Designing an antibody against an aromatic ring hydroxylase

The target is an aromatic ring hydroxylase from Archangiaceae, possibly a single domain of it: MSVRESIADLVARYAWAYDTRDWDALIACFTPDASLTLRVTGGDLVGPFRGHAEIMRLMRDSAAAQDDRRRHVCTNLVVDLSGPGAATARSYLTLISVRDGRLDVLSTGTYTDEVVQAGESWRLRSRHIELDLPSDGRRPR

The starting antibody Fv, with heavy (H:) and light (L:) chains each numbered sequentially: VH: QVQLQESGPGLVAPSQSLSITCTVSGFSLTYYAVNWVRQPPGKGLEWLGMIKSSGKTYYNSALKSRLSISKDNSKSQVFLKMNSLHTDDTARYYCARDNFNMMRYWGQGTTLTVSS VL: DIVLTQSPASLSASVGETVTITCRASGNADNSIAWYQQKQGKSPQLLVYYANKLVDGVPSRFSGSGSGTQYSLKINSLQPEDFGSYYCQHRPGYSITFGGGTKLEIK

Computed backbone of the complex, before any changes:
Amino acid sequence: MSVRESIADLVARYAWAYDTRDWDALIACFTPDASLTLRVTGGDLVGPFRGHAEIMRLMRDSAAAQDDRRRHVCTNLVVDLSGPGAATARSYLTLISVRDGRLDVLSTGTYTDEVVQAGESWRLRSRHIELDLPSDGRRPR
Amino acid sequence: QVQLQESGPGLVAPSQSLSITCTVSGFSLTYYAVNWVRQPPGKGLEWLGMIKSSGKTYYNSALKSRLSISKDNSKSQVFLKMNSLHTDDTARYYCARDNFNMMRYWGQGTTLTVSS
Amino acid sequence: DIVLTQSPASLSASVGETVTITCRASGNADNSIAWYQQKQGKSPQLLVYYANKLVDGVPSRFSGSGSGTQYSLKINSLQPEDFGSYYCQHRPGYSITFGGGTKLEIK
């Protein structure tokens, strides 16, 4: 499996893990010293959340505040190698929600990632989530 | 620039109903949740409820039977209604906008006095 | 349904002192704790979220800490603008509660 294929798989496993509430799989996507930041564009930078405990607290709290079924659809992956076992990955996020039999696009955004290789696997050392709109609910139009 | 401003009747008799309006600017109610919080004179903060961008509402369980929160997205207004008022409902009433489940931006509040 | 008990209810301190305000939860709050400042005659303002994260623009002399049922807000080297009331909040989702508050007065 190529480096790009392995990083694409990592980005996909993150989305699958969150959307299925597989917290063990989600934590495995991060290095132990990883950091996570997020922002709605133009607003406050939230975080950094450092290490598995802080990152997983954010993830569980976010999921508990959500009353819909979500799909984090990741596309447009660009991988820039920065050295042996290190890369930057950028991707688009389309956030889709199902609630009460209705499907909506809640938000769009980007992931900007620092990824590192640990043996055969790749992991997130940092992830920045930039959202174009807040993801705390849907607005029908 | 994010702003919230509360307006209400000021003085109301017991057993009547309250209606307070939160008028917002610098953001759209179609994307952000708004909370209601009150503070009796000389006392602490009490969360009353919220309305999500979707229109879904959540309430303080102790007050749920008397509360109703609604909004009009086109007018940029959120409404708090409270029935069967008591003198204990005398307080300053605030609206506050969320940012990632944090009450980040607050209005100045409006005072309600419940007195016969 | 978690009850938050703040202590002390009031506190007198001088400019330059370091103070600590505590918030005890009736059950595991799991670091879903925020801290708000309310100056006299003003609206509350968010200072700290997730127990220890500072809102952008909040001075670094403020810090939050704690886990489980015990949480603290520490203010190093008090400034004149720090006097007022402080409230903790538990927000694990749609169930939001505030502590009773701590009034910080100039000595």

Every structure and effect on binding described here comes from computation, not experiment.

Is it true that H:A33N + H:Y58N + H:N99A + L:Y49M would impair recognition of the target? True, recognition is predicted to suffer. H:Asn58 loses the tyrosine's hydrogen bond to the target's Asp67 (residues without a prefix are always the target's). L:Met49 still rests on Val46, but has no hydroxyl to offer the Gly47 backbone. The antibody also shifts, breaking salt bridges to Asp136 and Asp67, so no single swap can be blamed.

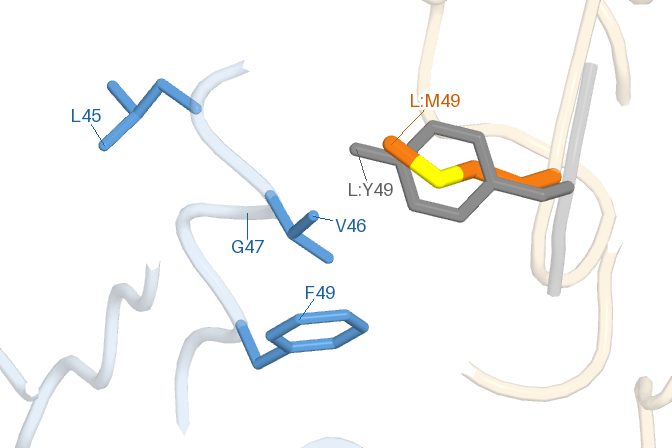
L:Y49M beside Val46 and Gly47, with the old side chain gray, the new one orange and target residues blue. These views use one predicted model apiece and draw its polar contacts as dashes; a bond that most other predictions lack is treated as absent in the text.

How should H:T30V + L:Y50P + L:D56Q + L:G93R rank against the best design so far, still the starting one? Far below it in predicted binding. No reliable pose emerges, so the new contacts are unknown. One suspect is L:Pro50, which constrains the backbone and removes a ring that lay against Phe49, Arg57, Leu58 and Asp61.

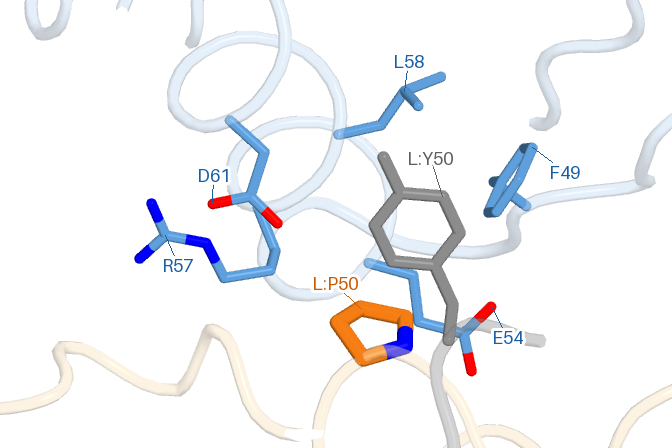
L:Y50P with Phe49, Arg57, Leu58 and Asp61.

What does H:Y31F + H:K52R + H:S53D + L:Y50F do to binding? It greatly weakens predicted binding. H:Phe31 keeps Leu133 and Pro134, but H:Arg52 trades a salt bridge with Asp136 for backbone hydrogen bonds, and H:Asp53 puts a negative charge beside that same aspartate. L:Phe50 loses Arg57 and Asp61. Charge repulsion and lost contacts may both contribute.

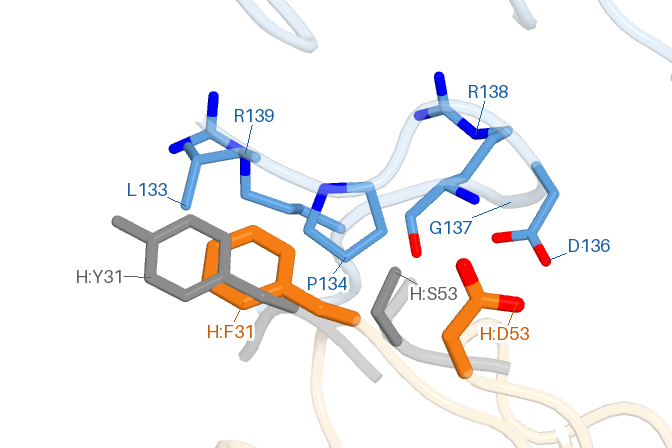
H:Y31F + H:S53D near Leu133, Pro134, Asp136 and Gly137.

Would you call H:N99Y better, worse or a tie? Better, the prediction says. The asparagine in this heavy CDR3 position only brushed Asp44 and Val46. The tyrosine lies against Val40, Gly43, Asp44 and Val46 and hydrogen-bonds to the backbones of Val40 and Asp44. A ring with a polar tip seems to suit a patch that mixes nonpolar surface with exposed backbone. This becomes the best design so far.

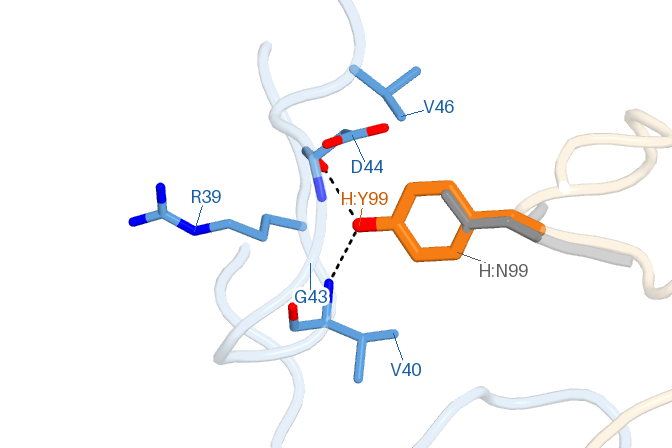
H:N99Y with Val40, Gly43, Asp44 and Val46.

Is binding worse or better with H:Y31L + L:N31G? Neither; it is computed to be about the same. In heavy CDR1, leucine covers Leu133 and Pro134 as tyrosine did. L:Gly31 gives up most of the contact with Arg57, while L:Asp30 gains a salt bridge to Arg60, perhaps in compensation. The pair is not kept.

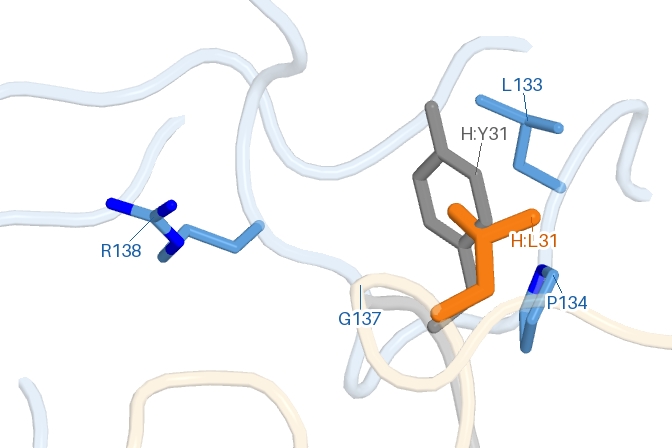
H:Y31L against Leu133 and Pro134.

What do you predict for target engagement with H:S54H + H:N101I? Probably no real change. H:His54 leans on Arg99, which serine hardly reached, and H:Ile101 loses the asparagine's faint contact with Ser62 and Ala65. These contacts look peripheral, and neither swap is kept.

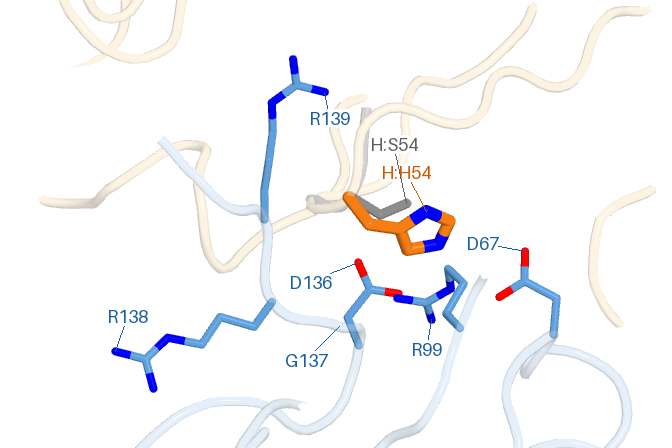
H:S54H near Arg99 and Arg138.

Suppose someone claims that H:Y31L alone would impair recognition. True? Not true; predicted recognition stays steady. Leucine again sits on Leu133 and Pro134, suggesting that this nonpolar patch needs neither a ring nor a hydroxyl. The best design so far is unchanged.

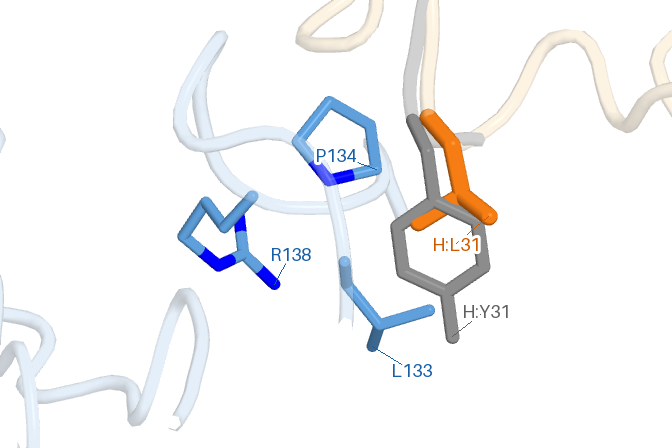
H:Y31L with Leu133, Pro134 and Arg138.

Where should H:Y31R + H:R104H stand against the best design so far? About level in predicted binding. H:Arg31 still covers Leu133 and Pro134, presumably with its hydrocarbon stem, and adds a hydrogen bond to the Leu106 backbone. H:His104 replaces a salt bridge to Asp44 with a hydrogen bond. The effects may be small or may cancel, and neither swap is retained.

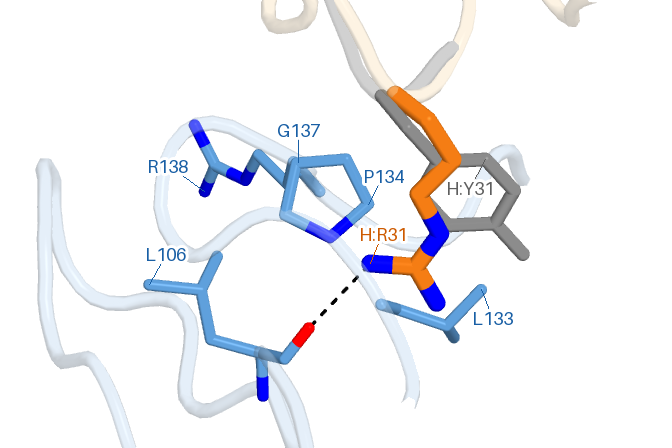
H:Y31R with Leu106, Leu133 and Pro134.

And what does H:Y31M do to binding? Nothing notable; modelled binding holds steady. The flexible methionine keeps Leu133 and Pro134 and also reaches Arg138 and Arg139. Touching more residues need not bring a gain, and this swap is set aside.

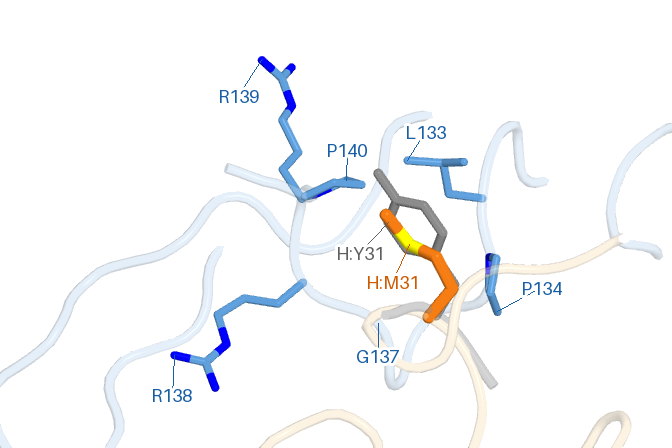
H:Y31M with Leu133, Pro134, Arg138 and Arg139.

Better, worse or a tie: which fits H:Y99L + H:M102V? Much worse, as computed. H:Leu99 touches Val40 and Pro134, but its side chain cannot hydrogen-bond, and it leaves Gly43, Asp44 and Val46. Its neighbor H:Phe100 loses Arg39. Since H:Met102 only grazed Val46, the missing tyrosine is the likelier cause.

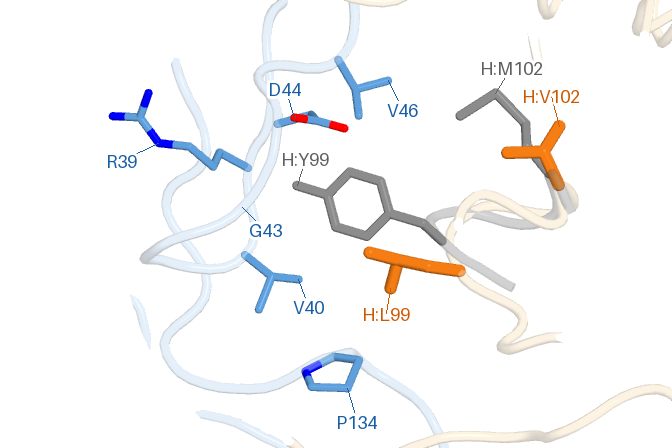
H:Y99L + H:M102V near Val40, Asp44, Val46 and Pro134.

Does H:Y31F + H:S54R + H:K56R + L:Y50I make binding worse or better? Worse, in the prediction. H:Phe31 keeps its patch. In heavy CDR2, H:Arg54 forms salt bridges with Asp68 and Asp104, and H:Arg56 with Asp67 and Asp100, but both approach the positive Arg99, and H:Arg54 also nears Arg70. L:Ile50 keeps Phe49 and Leu58 while losing Arg57 and the hydrogen bond to Asp61. Those costs may outweigh the new salt bridges.

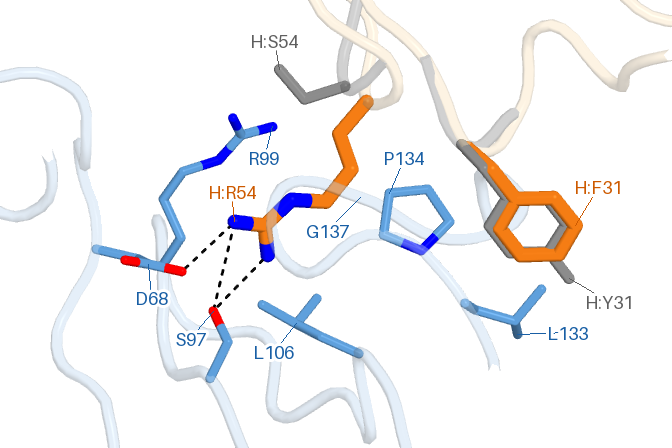
H:S54R + H:Y31F among Asp68, Arg99, Leu106, Leu133 and Pro134.

What consequence would H:Y58W + H:Y99K have for engagement? Probably far weaker engagement. Neither new side chain holds a lasting contact, and H:Phe100 again loses Arg39. H:Tyr58 was only skimming Asp67, so the larger loss is likely at H:Tyr99. Lysine finds no salt bridge there, even with Asp44 nearby.

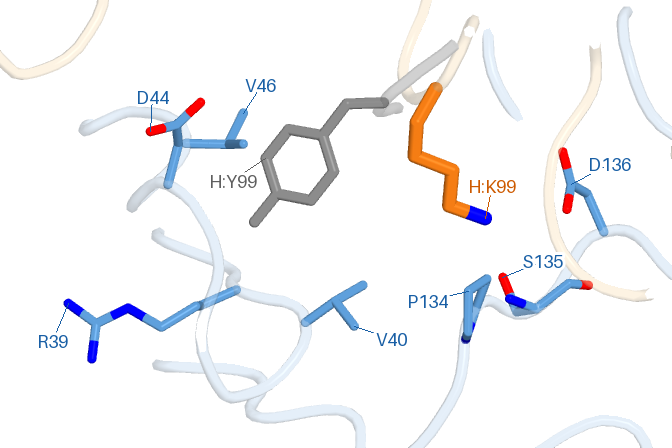
H:Y99K near Val40, Asp44 and Val46.

Would it be true to say that H:K52L + H:Y99L + H:N101Q + L:Y50H impairs recognition? True, impairment is predicted. H:Leu52 loses the lysine's bonds to Asp136 and Ala65, H:Leu99 again lacks the backbone hydrogen bonds, and H:Gln101 merely brushes Asp61. L:His50 retains only Phe49, and L:Ser32 lets go of Asp61. The contacts do not explain why the drop is milder than in the earlier trial containing H:Y99L.

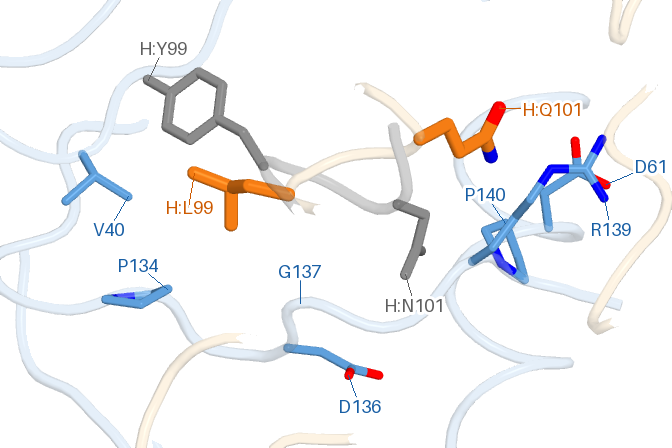
H:Y99L + H:N101Q with Val40, Asp61 and Pro134.

How does H:Y32K + H:Y99W + H:F100M + L:N52E rank beside the best design so far? Far below it in computed binding, and the pose moves. H:Trp99 touches only Val46, while H:Met100 keeps Val46 and finds Phe49 but abandons Leu38, Arg39, Val40 and Leu131. H:Lys32 leaves Pro134 for Asp136, and L:Glu52 brings a like charge close to Glu54. Disturbing both neighboring CDR3 rings plausibly removes the main anchor, although this trial cannot separate the causes.

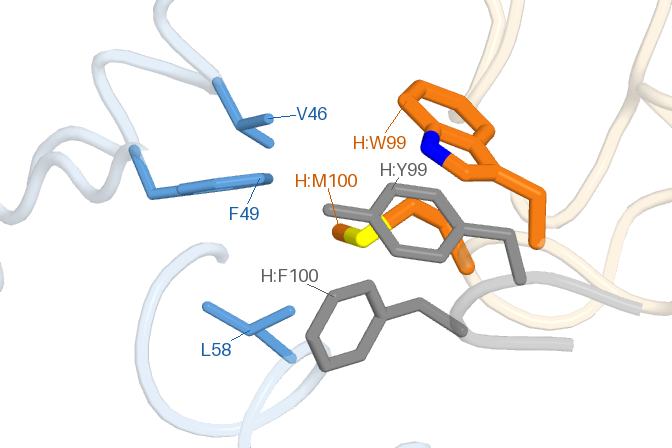
H:F100M + H:Y99W with Val46, Phe49 and Leu58, the old binder laid onto the new pose.

What happens to binding with H:Y31L + H:S53A + H:K56R + L:N31G? It is predicted to strengthen. H:Ala53 exchanges a hydrogen bond to the Asp136 backbone for contact with Gly137. H:Arg56 makes a salt bridge with Asp67, which the lysine scarcely reached, despite lying near Arg99. L:Asn52 gains a hydrogen bond to Glu54. H:Leu31 and L:Gly31 behave as they did when they tied as a pair, which points to the CDR2 swaps or to the combination. All four are carried forward.

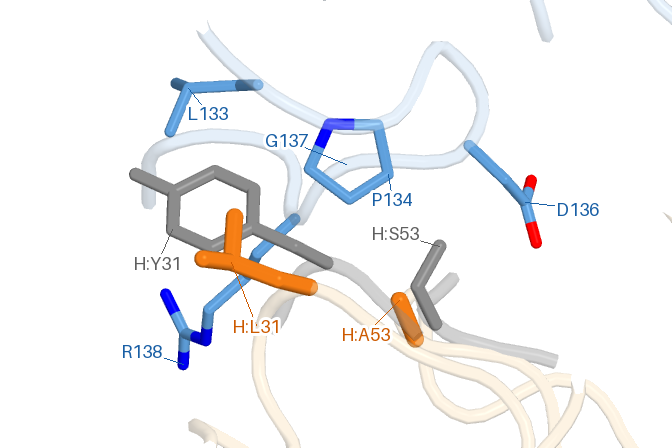
H:Y31L + H:S53A with Leu133, Pro134, Asp136 and Gly137.

Is H:D98E + L:Y94N better, worse or a tie? Better, by prediction. Neither acid at H:98 holds a steady contact with the target. In light CDR3, L:Asn94 keeps the tyrosine's packing and backbone hydrogen bond at Ala65 but loses Asp67. H:Lys52 gains a bond to the Ala65 backbone and loses its salt bridge to Asp136. These contacts do not explain the gain. Both swaps are kept.

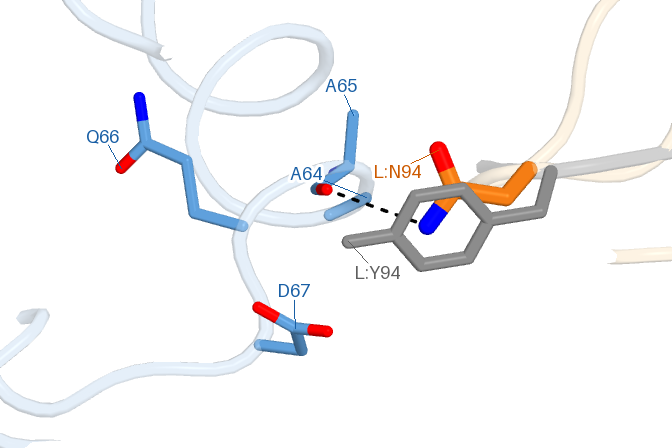
L:Y94N beside Ala65 and Asp67.

The best design overall combines H:Y31L + H:S53A + H:K56R + H:D98E + H:N99Y + L:N31G + L:Y94N. It has a confidently modelled interface and is predicted to bind far better than the start: VH: QVQLQESGPGLVAPSQSLSITCTVSGFSLTLYAVNWVRQPPGKGLEWLGMIKASGRTYYNSALKSRLSISKDNSKSQVFLKMNSLHTDDTARYYCAREYFNMMRYWGQGTTLTVSS VL: DIVLTQSPASLSASVGETVTITCRASGNADGSIAWYQQKQGKSPQLLVYYANKLVDGVPSRFSGSGSGTQYSLKINSLQPEDFGSYYCQHRPGNSITFGGGTKLEIK

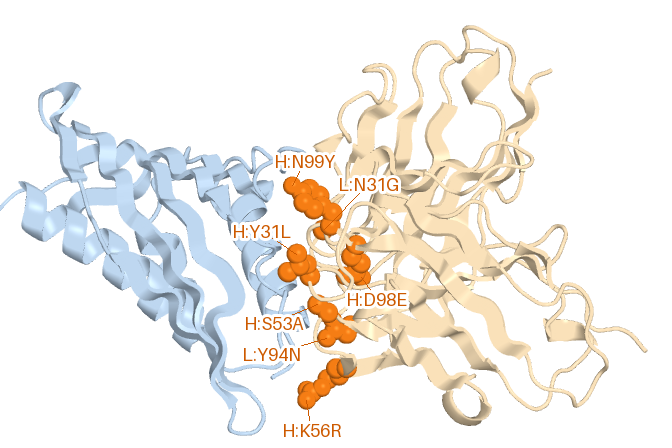
The final complex, with the target pale blue, the binder pale orange and side chains that differ from the start as orange spheres.

So what does this target want from a binder? The predictions favor two adjacent rings in heavy CDR3: H:Tyr99, bonding to the Val40 and Asp44 backbones, and H:Phe100, covering Leu38, Arg39, Val40, Val46 and Leu131. Only the tyrosine shows its benefit in isolation. On the light chain, they favor L:Tyr49 at Val46 and Gly47, and L:Tyr50 spanning Phe49, Arg57, Leu58 and Asp61. Every variant replacing one of these four fared worse, though each carried other swaps too.

Around that core, the favored design has arginine at H:56 for Asp67 and Asp100, a small uncharged residue at H:53, and a residue at L:94 that bonds to the Ala65 backbone. H:31 is tolerant, with tyrosine, leucine and methionine all covering Leu133 and Pro134 about equally well. The predictions caution against acids beside Asp136 or Glu54, against crowding more than one arginine near Arg99, and against giving up a central tyrosine for extra contacts at the edge.